# Mutating a minibinder against an IrrE N-terminal-like domain

The target was an IrrE N-terminal-like domain-containing protein from Acidobacteriota: MMKAFETANQVIETYGTRDCFIIAEKAGVKIVYENWHPVTIGEYDRKAKMIRVNLRALTENKYSKKAVIAHELGHFFAAEFNLSRIDEETFAVEFAKKLTNVDDGSI

The starting design was a 91-residue minibinder: SSEEERKRRAKAQFEKDLKKTDFSPEAKKAIRKYFEKMLNAEEEEDYIKYTKELVKVLEKLGLSDEEIMEGAKLIFKQTLPPNSPLDGGLQ

A model of the two together, with the target as the first chain:
């Protein structure tokens, strides 16, 4: 069982911040903003090492930029664990919660 | 195998859900096709690609943004873990 919380803590220690924009910059992960149907909020493009943020989803689904970017960073940092698609998505959800302080007092 | 059983249960529930909808036969065919592709996607990149393709197909069939979201949610319900933001950004 992968521990996304441990990975998020290691990332915070390594980069010295919880700021997903700074983490992305220091990790060499580009962030671009695009518009498509709000069925999805964003994606991590592994070949391009790039996070694509869906601006329509931010407006229509009330997600913050930070939430989307933190989730996609979860996919980036999950790469070393060679997870199944479903487990990687679970990891990304848990990673983002820890990184953004959503469950700072609980897990 | 437990993975094959999971997929079989997902397919059965997906078909039940799809049957209850008022989608046209053409739209149901497209949603079913992309359910198979998305269920069997091994990588996130392919899963997202298929999702975007489904949207384009349903747009060509004349479905509204809300109808497209409804169709995608039938697939998400069976192919994503709980609490995924991809589960429609609707909840």
């Amino acid at each position: 069982m992968m521990k996304a919380f441990e990975t998020a803590n290691q990332v915070i220690e390594t980069y010295g911040t919880r700021d997903c924009f700074i983490i992305a910059e220091k990790a060499g992960v580009k962030i671009v903003y695009e518009n498509w149907h709000p069925v999805t909020i964003g994606e991590y493009d592994r070949k391009a090492k790039m996070i694509r943020v869906n601006l329509r989803a931010l407006t229509e689904n009330k997600y913050s930029k930070k939430a989307v970017i933190a989730h996609e960073l979860g996919h980036f940092f999950a790469a070393e664990f060679n997870l199944s698609r479903i487990d990687e998505e679970t990891f990304a959800v848990e990673f983002a919660k820890k990184l953004t302080n959503v469950d700072d007092g609980s897990i | 195998s437990s993975e094959e059983e999971r997929k079989r249960r997902a397919k059965a529930q997906f078909e039940k859900d799809l049957k209850k909808t008022d989608f046209s036969p053409e739209a149901k065919k497209a949603i079913r096709k992309y359910f198979e592709k998305m269920l069997n996607a091994e990588e996130e990149e392919d899963y997202i690609k298929y999702t975007k393709e489904l949207v384009k197909v349903l747009e060509k069939l004349g479905l509204s943004d809300e109808e497209i979201m409804e169709g995608a949610k039938l697939i998400f319900k069976q192919t994503l873990p709980p609490n995924s933001p991809l589960d429609g950004g609707l909840q």

The site spanned the target's loop from Trp36 to Ile41, the strand bearing Glu43, and helical residues including Arg56, His75, Arg85 and Glu89. The binder met it with helices 2, 3 and 4 and adjoining loops.

Nothing was measured in the lab: all structures and outcomes were computed. Each design was built on the best one so far, called the baseline. Residues are the binder's unless identified as the target's.

## 1. Glu42→Asp

Glu42, in the loop before helix 3, only grazed target Arg85. The variant's predicted affinity came out even with the starting design, which remained the baseline. The shorter acid made the same marginal contact, so side-chain length probably mattered little.

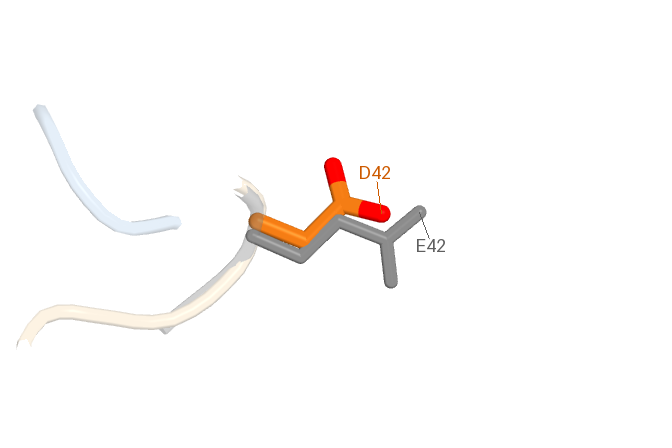
Glu42→Asp, with the old side chain gray and the new one orange; target residues, blue in the close-ups, are too distant to appear here. In every panel, a dashed line is a polar contact in that particular model; the description keeps to bonds found in a majority of the models.

## 2. Glu44→Arg

Glu44, on helix 3, rested against target His75, close to the like charge of target Glu89. The variant showed a gain in predicted affinity and became the baseline.

Arg44 kept the His75 contact, formed a salt bridge with target Glu88 and hydrogen-bonded to the backbone of target Tyr44. The pose shifted, costing some packing at Met69, Ser84 and Pro85. Turning repulsion into attraction on an acidic surface likely outweighed those losses.

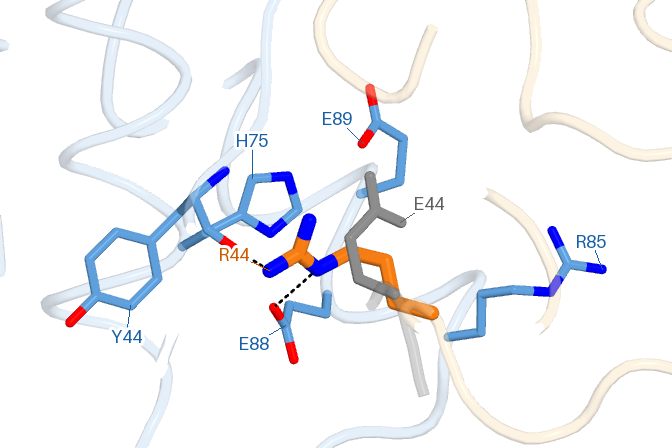
Glu44→Arg with target Tyr44, His75, Arg85, Glu88 and Glu89.

## 3. Met69→Ala

Met69, on helix 4, lay against target Pro38 and Val39. Incorporating alanine did not appreciably alter predicted affinity, and the baseline stood. Ala69 only brushed target His37 and Val39, suggesting that the methionine's packing was dispensable.

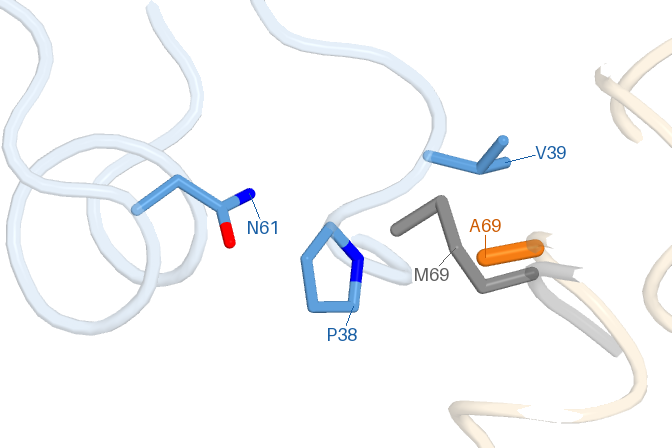
Met69→Ala with target Pro38, Val39 and Asn61.

## 4. Glu42→Arg

This mutation reversed the charge of Glu42, at the fringe of target Arg85. Modelled binding held steady, and the baseline was kept. Arg42 was just as peripheral, probably too loosely engaged for its charge to count.

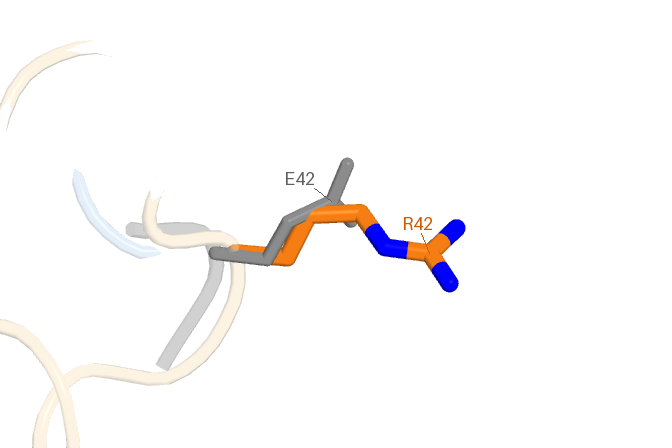
Glu42→Arg, with no target residue near enough to draw.

## 5. Pro85→Trp

Pro85, in the loop after helix 4, made glancing contact with target Tyr63. The variant was predicted to bind about as well as the baseline and was not retained.

In a shifted pose, Trp85 spread across target Ile41, Tyr63, Ala67, Val68 and His71, while Leu90 also reached Tyr63. The contacts do not explain why this extra packing brought no benefit.

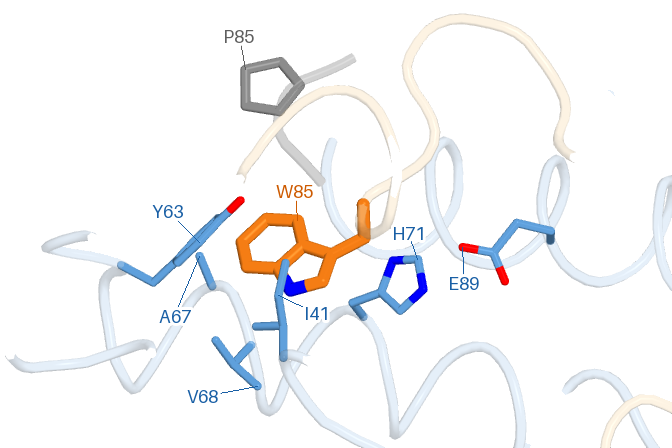
Pro85→Trp with target Ile41, Tyr63, Ala67, Val68, His71 and Glu89, the old binder laid onto the new pose.

## 6. Asp65→Leu

Asp65, on helix 4, packed against and hydrogen-bonded to target His37, and formed a salt bridge with target Arg56. The variant's predicted affinity came out behind the baseline, so aspartate stayed.

Leu65 touched only target Pro38. The pose shifted and contacts appeared elsewhere, including a salt bridge from Arg44 to target Glu72, but they apparently could not replace the aspartate's polar interactions.

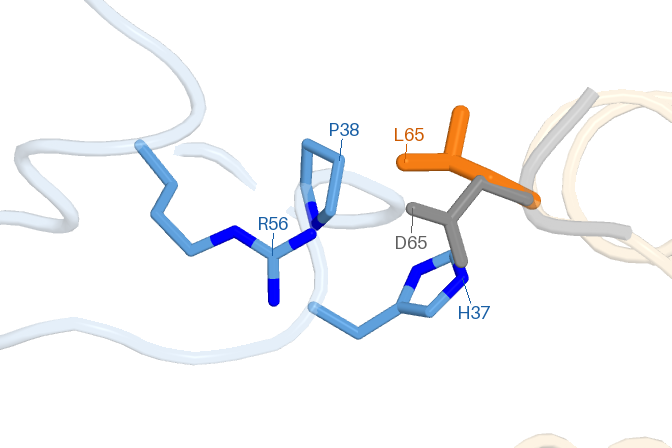
Asp65→Leu with target His37, Pro38 and Arg56.

## 7. Pro81→Val

Pro81, in the loop after helix 4, sat against target Ile86 and Glu89. Valine brought a loss in computed affinity and was discarded. It reached Glu89 but not Ile86. Losing that hydrophobic contact, and perhaps proline's restraint on the loop, was the likely cost.

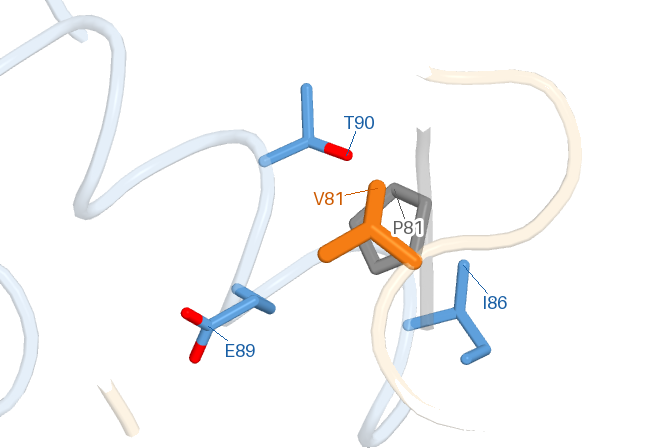
Pro81→Val with target Ile86, Glu89 and Thr90.

## 8. Tyr47→Asp

Tyr47, on helix 3, lay against target Arg85. Incorporating aspartate reduced predicted affinity, leaving the baseline unchanged.

Asp47 kept contact with Arg85 and added a salt bridge, while Arg44 lost its hydrogen bond to the backbone of target Tyr44. An aromatic ring can offer arginine a broad face and a cation–π interaction, which may have been worth more than the ion pair.

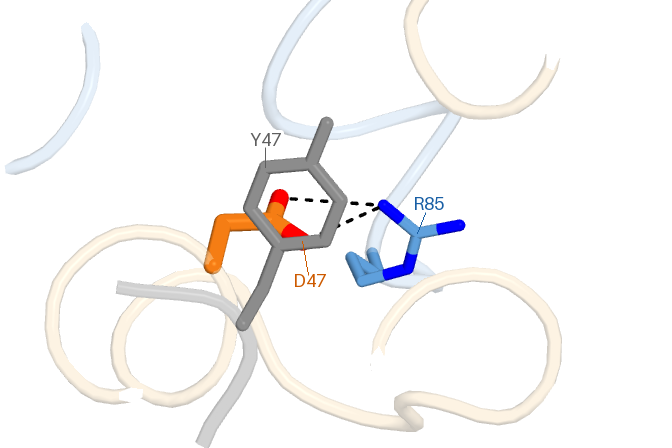
Tyr47→Asp with target Arg85.

## 9. Tyr47→Leu/Pro85→Ile

Tyr47 packed against target Arg85, and Pro85 skimmed target Tyr63. With both replaced, modelled binding dropped sharply, and the pair was set aside.

Leu47 still met Arg85. Ile85 contacted target Ile41 and His71 and made a backbone hydrogen bond with target Glu89. However, the pose shifted and Met38 lost its backbone hydrogen bond to Arg85. A weakened hold on that arginine was a plausible cause, though neither mutation could be singled out.

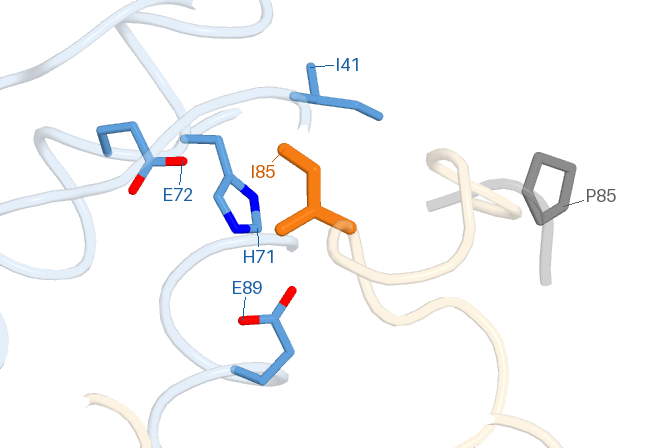
Pro85→Ile with target Ile41, His71, Glu72 and Glu89, the old binder laid onto the new pose.

## 10. Asp65→Tyr/Gly89→Ser

Asp65 engaged target His37 and Arg56, while Gly89, near the binder's C-terminus, grazed target Ile41 and Gly42. The variant was a weaker predicted binder than the baseline and was dropped.

Tyr65 lay against target His37, Pro38 and Glu60 but lacked the hydrogen bond and salt bridge. Ser89 made no lasting contact, and Arg44 traded target Glu88 for Glu72. The missing polar interactions echoed Asp65→Leu, although the serine may also have contributed.

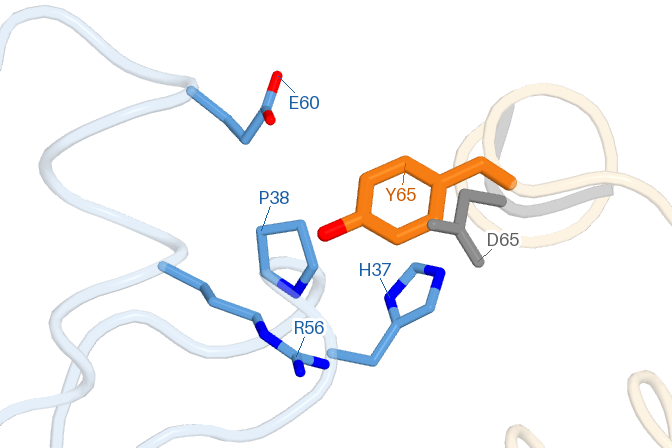
Asp65→Tyr with target His37, Pro38, Arg56 and Glu60.

## 11. Glu42→Trp

Here a large aromatic replaced Glu42, which scarcely reached target Arg85. Predicted affinity came out behind the baseline, so glutamate stayed.

Trp42 packed against target Ser84 and made a backbone-to-backbone hydrogen bond with Arg85. These added contacts do not account for the loss. Since aspartate and arginine were tolerated, the rigid bulk of the ring may have strained the loop.

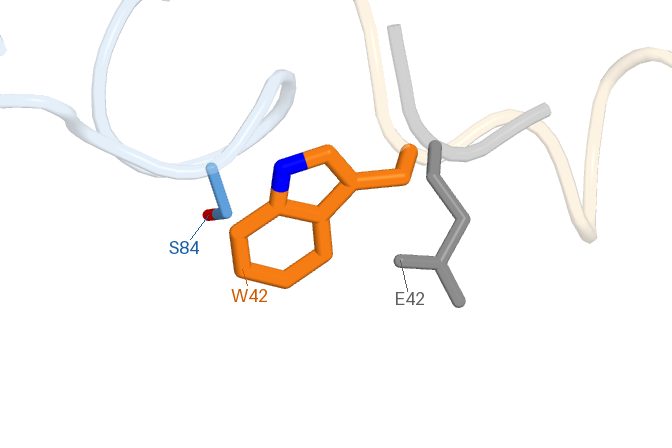
Glu42→Trp with target Ser84.

## 12. Glu43→Thr/Pro82→Ala

Both residues sat in loops: Glu43 at the edge of target Arg85, and Pro82 without steady target contact. The pair gave a gain in predicted affinity and joined Arg44 in the baseline.

Neither new side chain gained a contact, but the pose shifted. Arg44 gave up target Glu88 and the Tyr44 backbone for salt bridges with target Glu72 and Glu89, and Lys52 settled against target Trp36. The benefit was probably indirect and could not be assigned to either mutation.

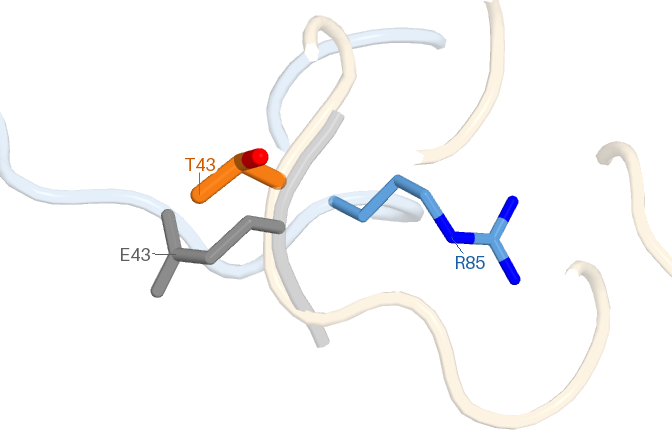
Glu43→Thr with target Arg85.

## 13. Phe76→Gln

Phe76, on helix 4, rested on target Val39. Incorporating glutamine boosted predicted affinity, and the mutation was carried forward.

Gln76 hardly reached Val39, and Leu86 lost its packing against target Ile41, so the contacts do not explain the gain. A smaller, polar side chain may simply have been easier to accommodate.

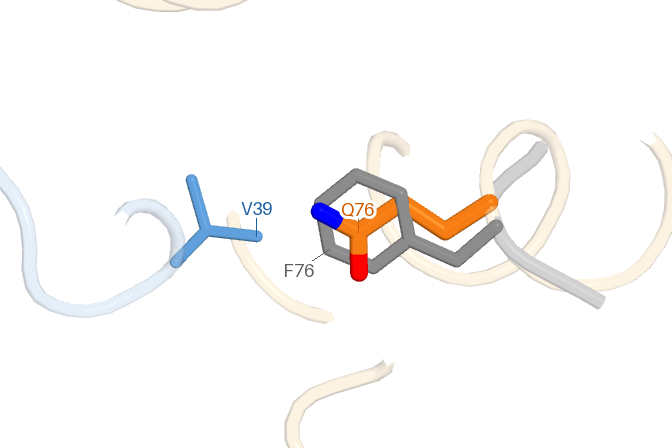
Phe76→Gln with target Val39.

## 14. Glu42→Ala

Glu42 still made only marginal contact with target Arg85. With alanine there, modelled binding held steady, and the baseline stood. Ala42 stayed peripheral, while Leu86 regained target Ile41. The glutamate side chain apparently contributed little.

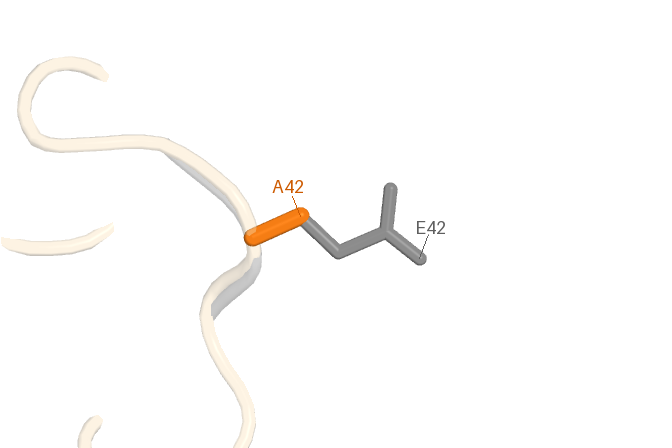
Glu42→Ala, with no target residue within drawing range.

## 15. Ile48→Tyr/Lys52→Asn

On helix 3, Ile48 packed against target Glu43, while Lys52 formed a salt bridge with that glutamate and leaned on target Trp36. The variant was a far weaker predicted binder than the baseline and was not kept.

Tyr48 contacted target Thr40 and Glu43, but Asn52 only brushed Thr40. Arg44 lost its bonds to target Gly42, Glu72 and His75, returning to target Tyr44 and Glu88 and nearing the like charge of target Arg46. Both the lost lysine contacts and this rearrangement could have hurt, and the mutations' shares were not separable.

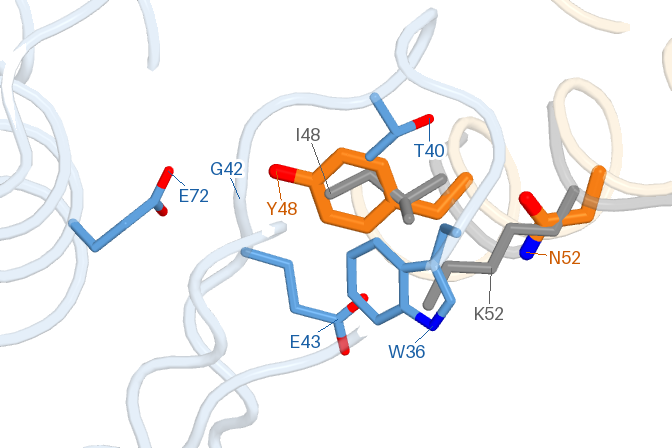
Ile48→Tyr/Lys52→Asn with target Trp36, Thr40, Gly42, Glu43 and Glu72.

## 16. Tyr47→Trp/Lys52→Tyr

Tyr47 lay against target Arg85, and Lys52 engaged target Trp36 and Glu43. The variant's predicted affinity came out far behind the baseline, which was retained.

Trp47 still met Arg85. Tyr52 packed along target Trp36, His37, Val39 and Thr40, hydrogen-bonding to His37 and Thr40, but had no salt bridge to Glu43. That loss was shared with the previous design and may have mattered, although Lys52 was never changed alone.

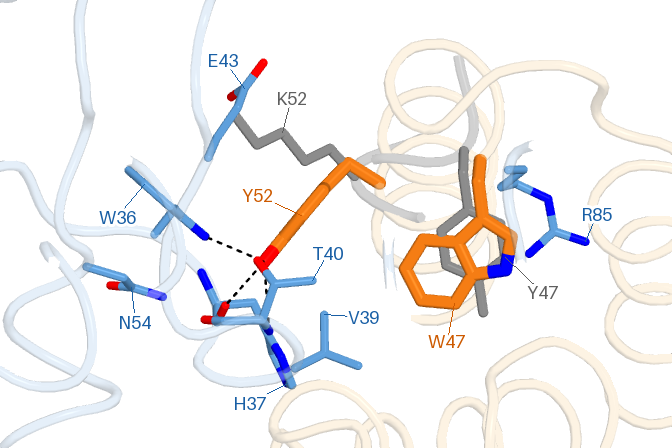
Tyr47→Trp/Lys52→Tyr with target Trp36, His37, Val39, Thr40, Glu43, Asn54 and Arg85.

## 17. Met38→Phe

Met38, on helix 2, made a backbone hydrogen bond to target Arg85. Phenylalanine brought a loss in computed affinity and was discarded. Phe38 kept that bond, but neighboring Leu39 lost its own to Arg85, suggesting that the ring disturbed the local backbone.

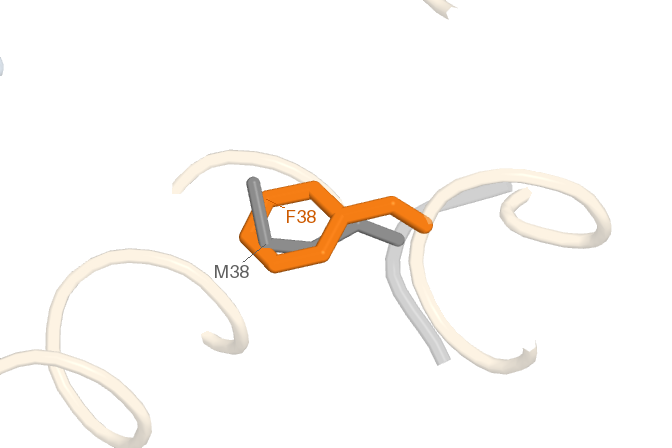
Met38→Phe, with no target residue close enough to show.

## What this target wants from a binder

The best design carried Glu43→Thr/Glu44→Arg/Phe76→Gln/Pro82→Ala. It had a confidently modelled interface and was predicted to bind far better than the start.

Its sequence was: SSEEERKRRAKAQFEKDLKKTDFSPEAKKAIRKYFEKMLNAETREDYIKYTKELVKVLEKLGLSDEEIMEGAKLIQKQTLPANSPLDGGLQ

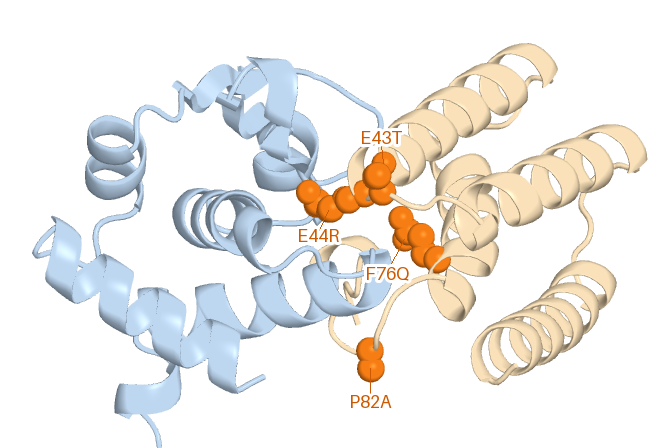
The final complex, with the target pale blue, the binder pale orange and the side chains that differ from the start as orange spheres.

The predictions favored matching the target's charges. Position 44 suited arginine, which in the final design bridged target Glu72 and Glu89 and hydrogen-bonded to target His75 and the Gly42 backbone. Position 65 suited aspartate, facing target His37 and Arg56. Lysine at 52, against target Glu43 and Trp36, also looked worth keeping, though that evidence came only from double mutants.

They also favored preserving the hold on target Arg85, with Tyr47 alongside it and backbone hydrogen bonds from Met38, Leu39, Ala41 and Thr79. Proline suited position 81, against target Ile86. Glutamine was preferred to phenylalanine at 76, and Thr43 with Ala82 helped as a pair. Position 69 tolerated alanine, and position 42 accepted either charge or none.

The changes to avoid, by these predictions, were bulky aromatics at 38 or 42, aspartate at 47, and trading a charged anchor for hydrophobic packing. Extra contacts alone were a poor guide: tryptophan at 85 added packing with no predicted gain.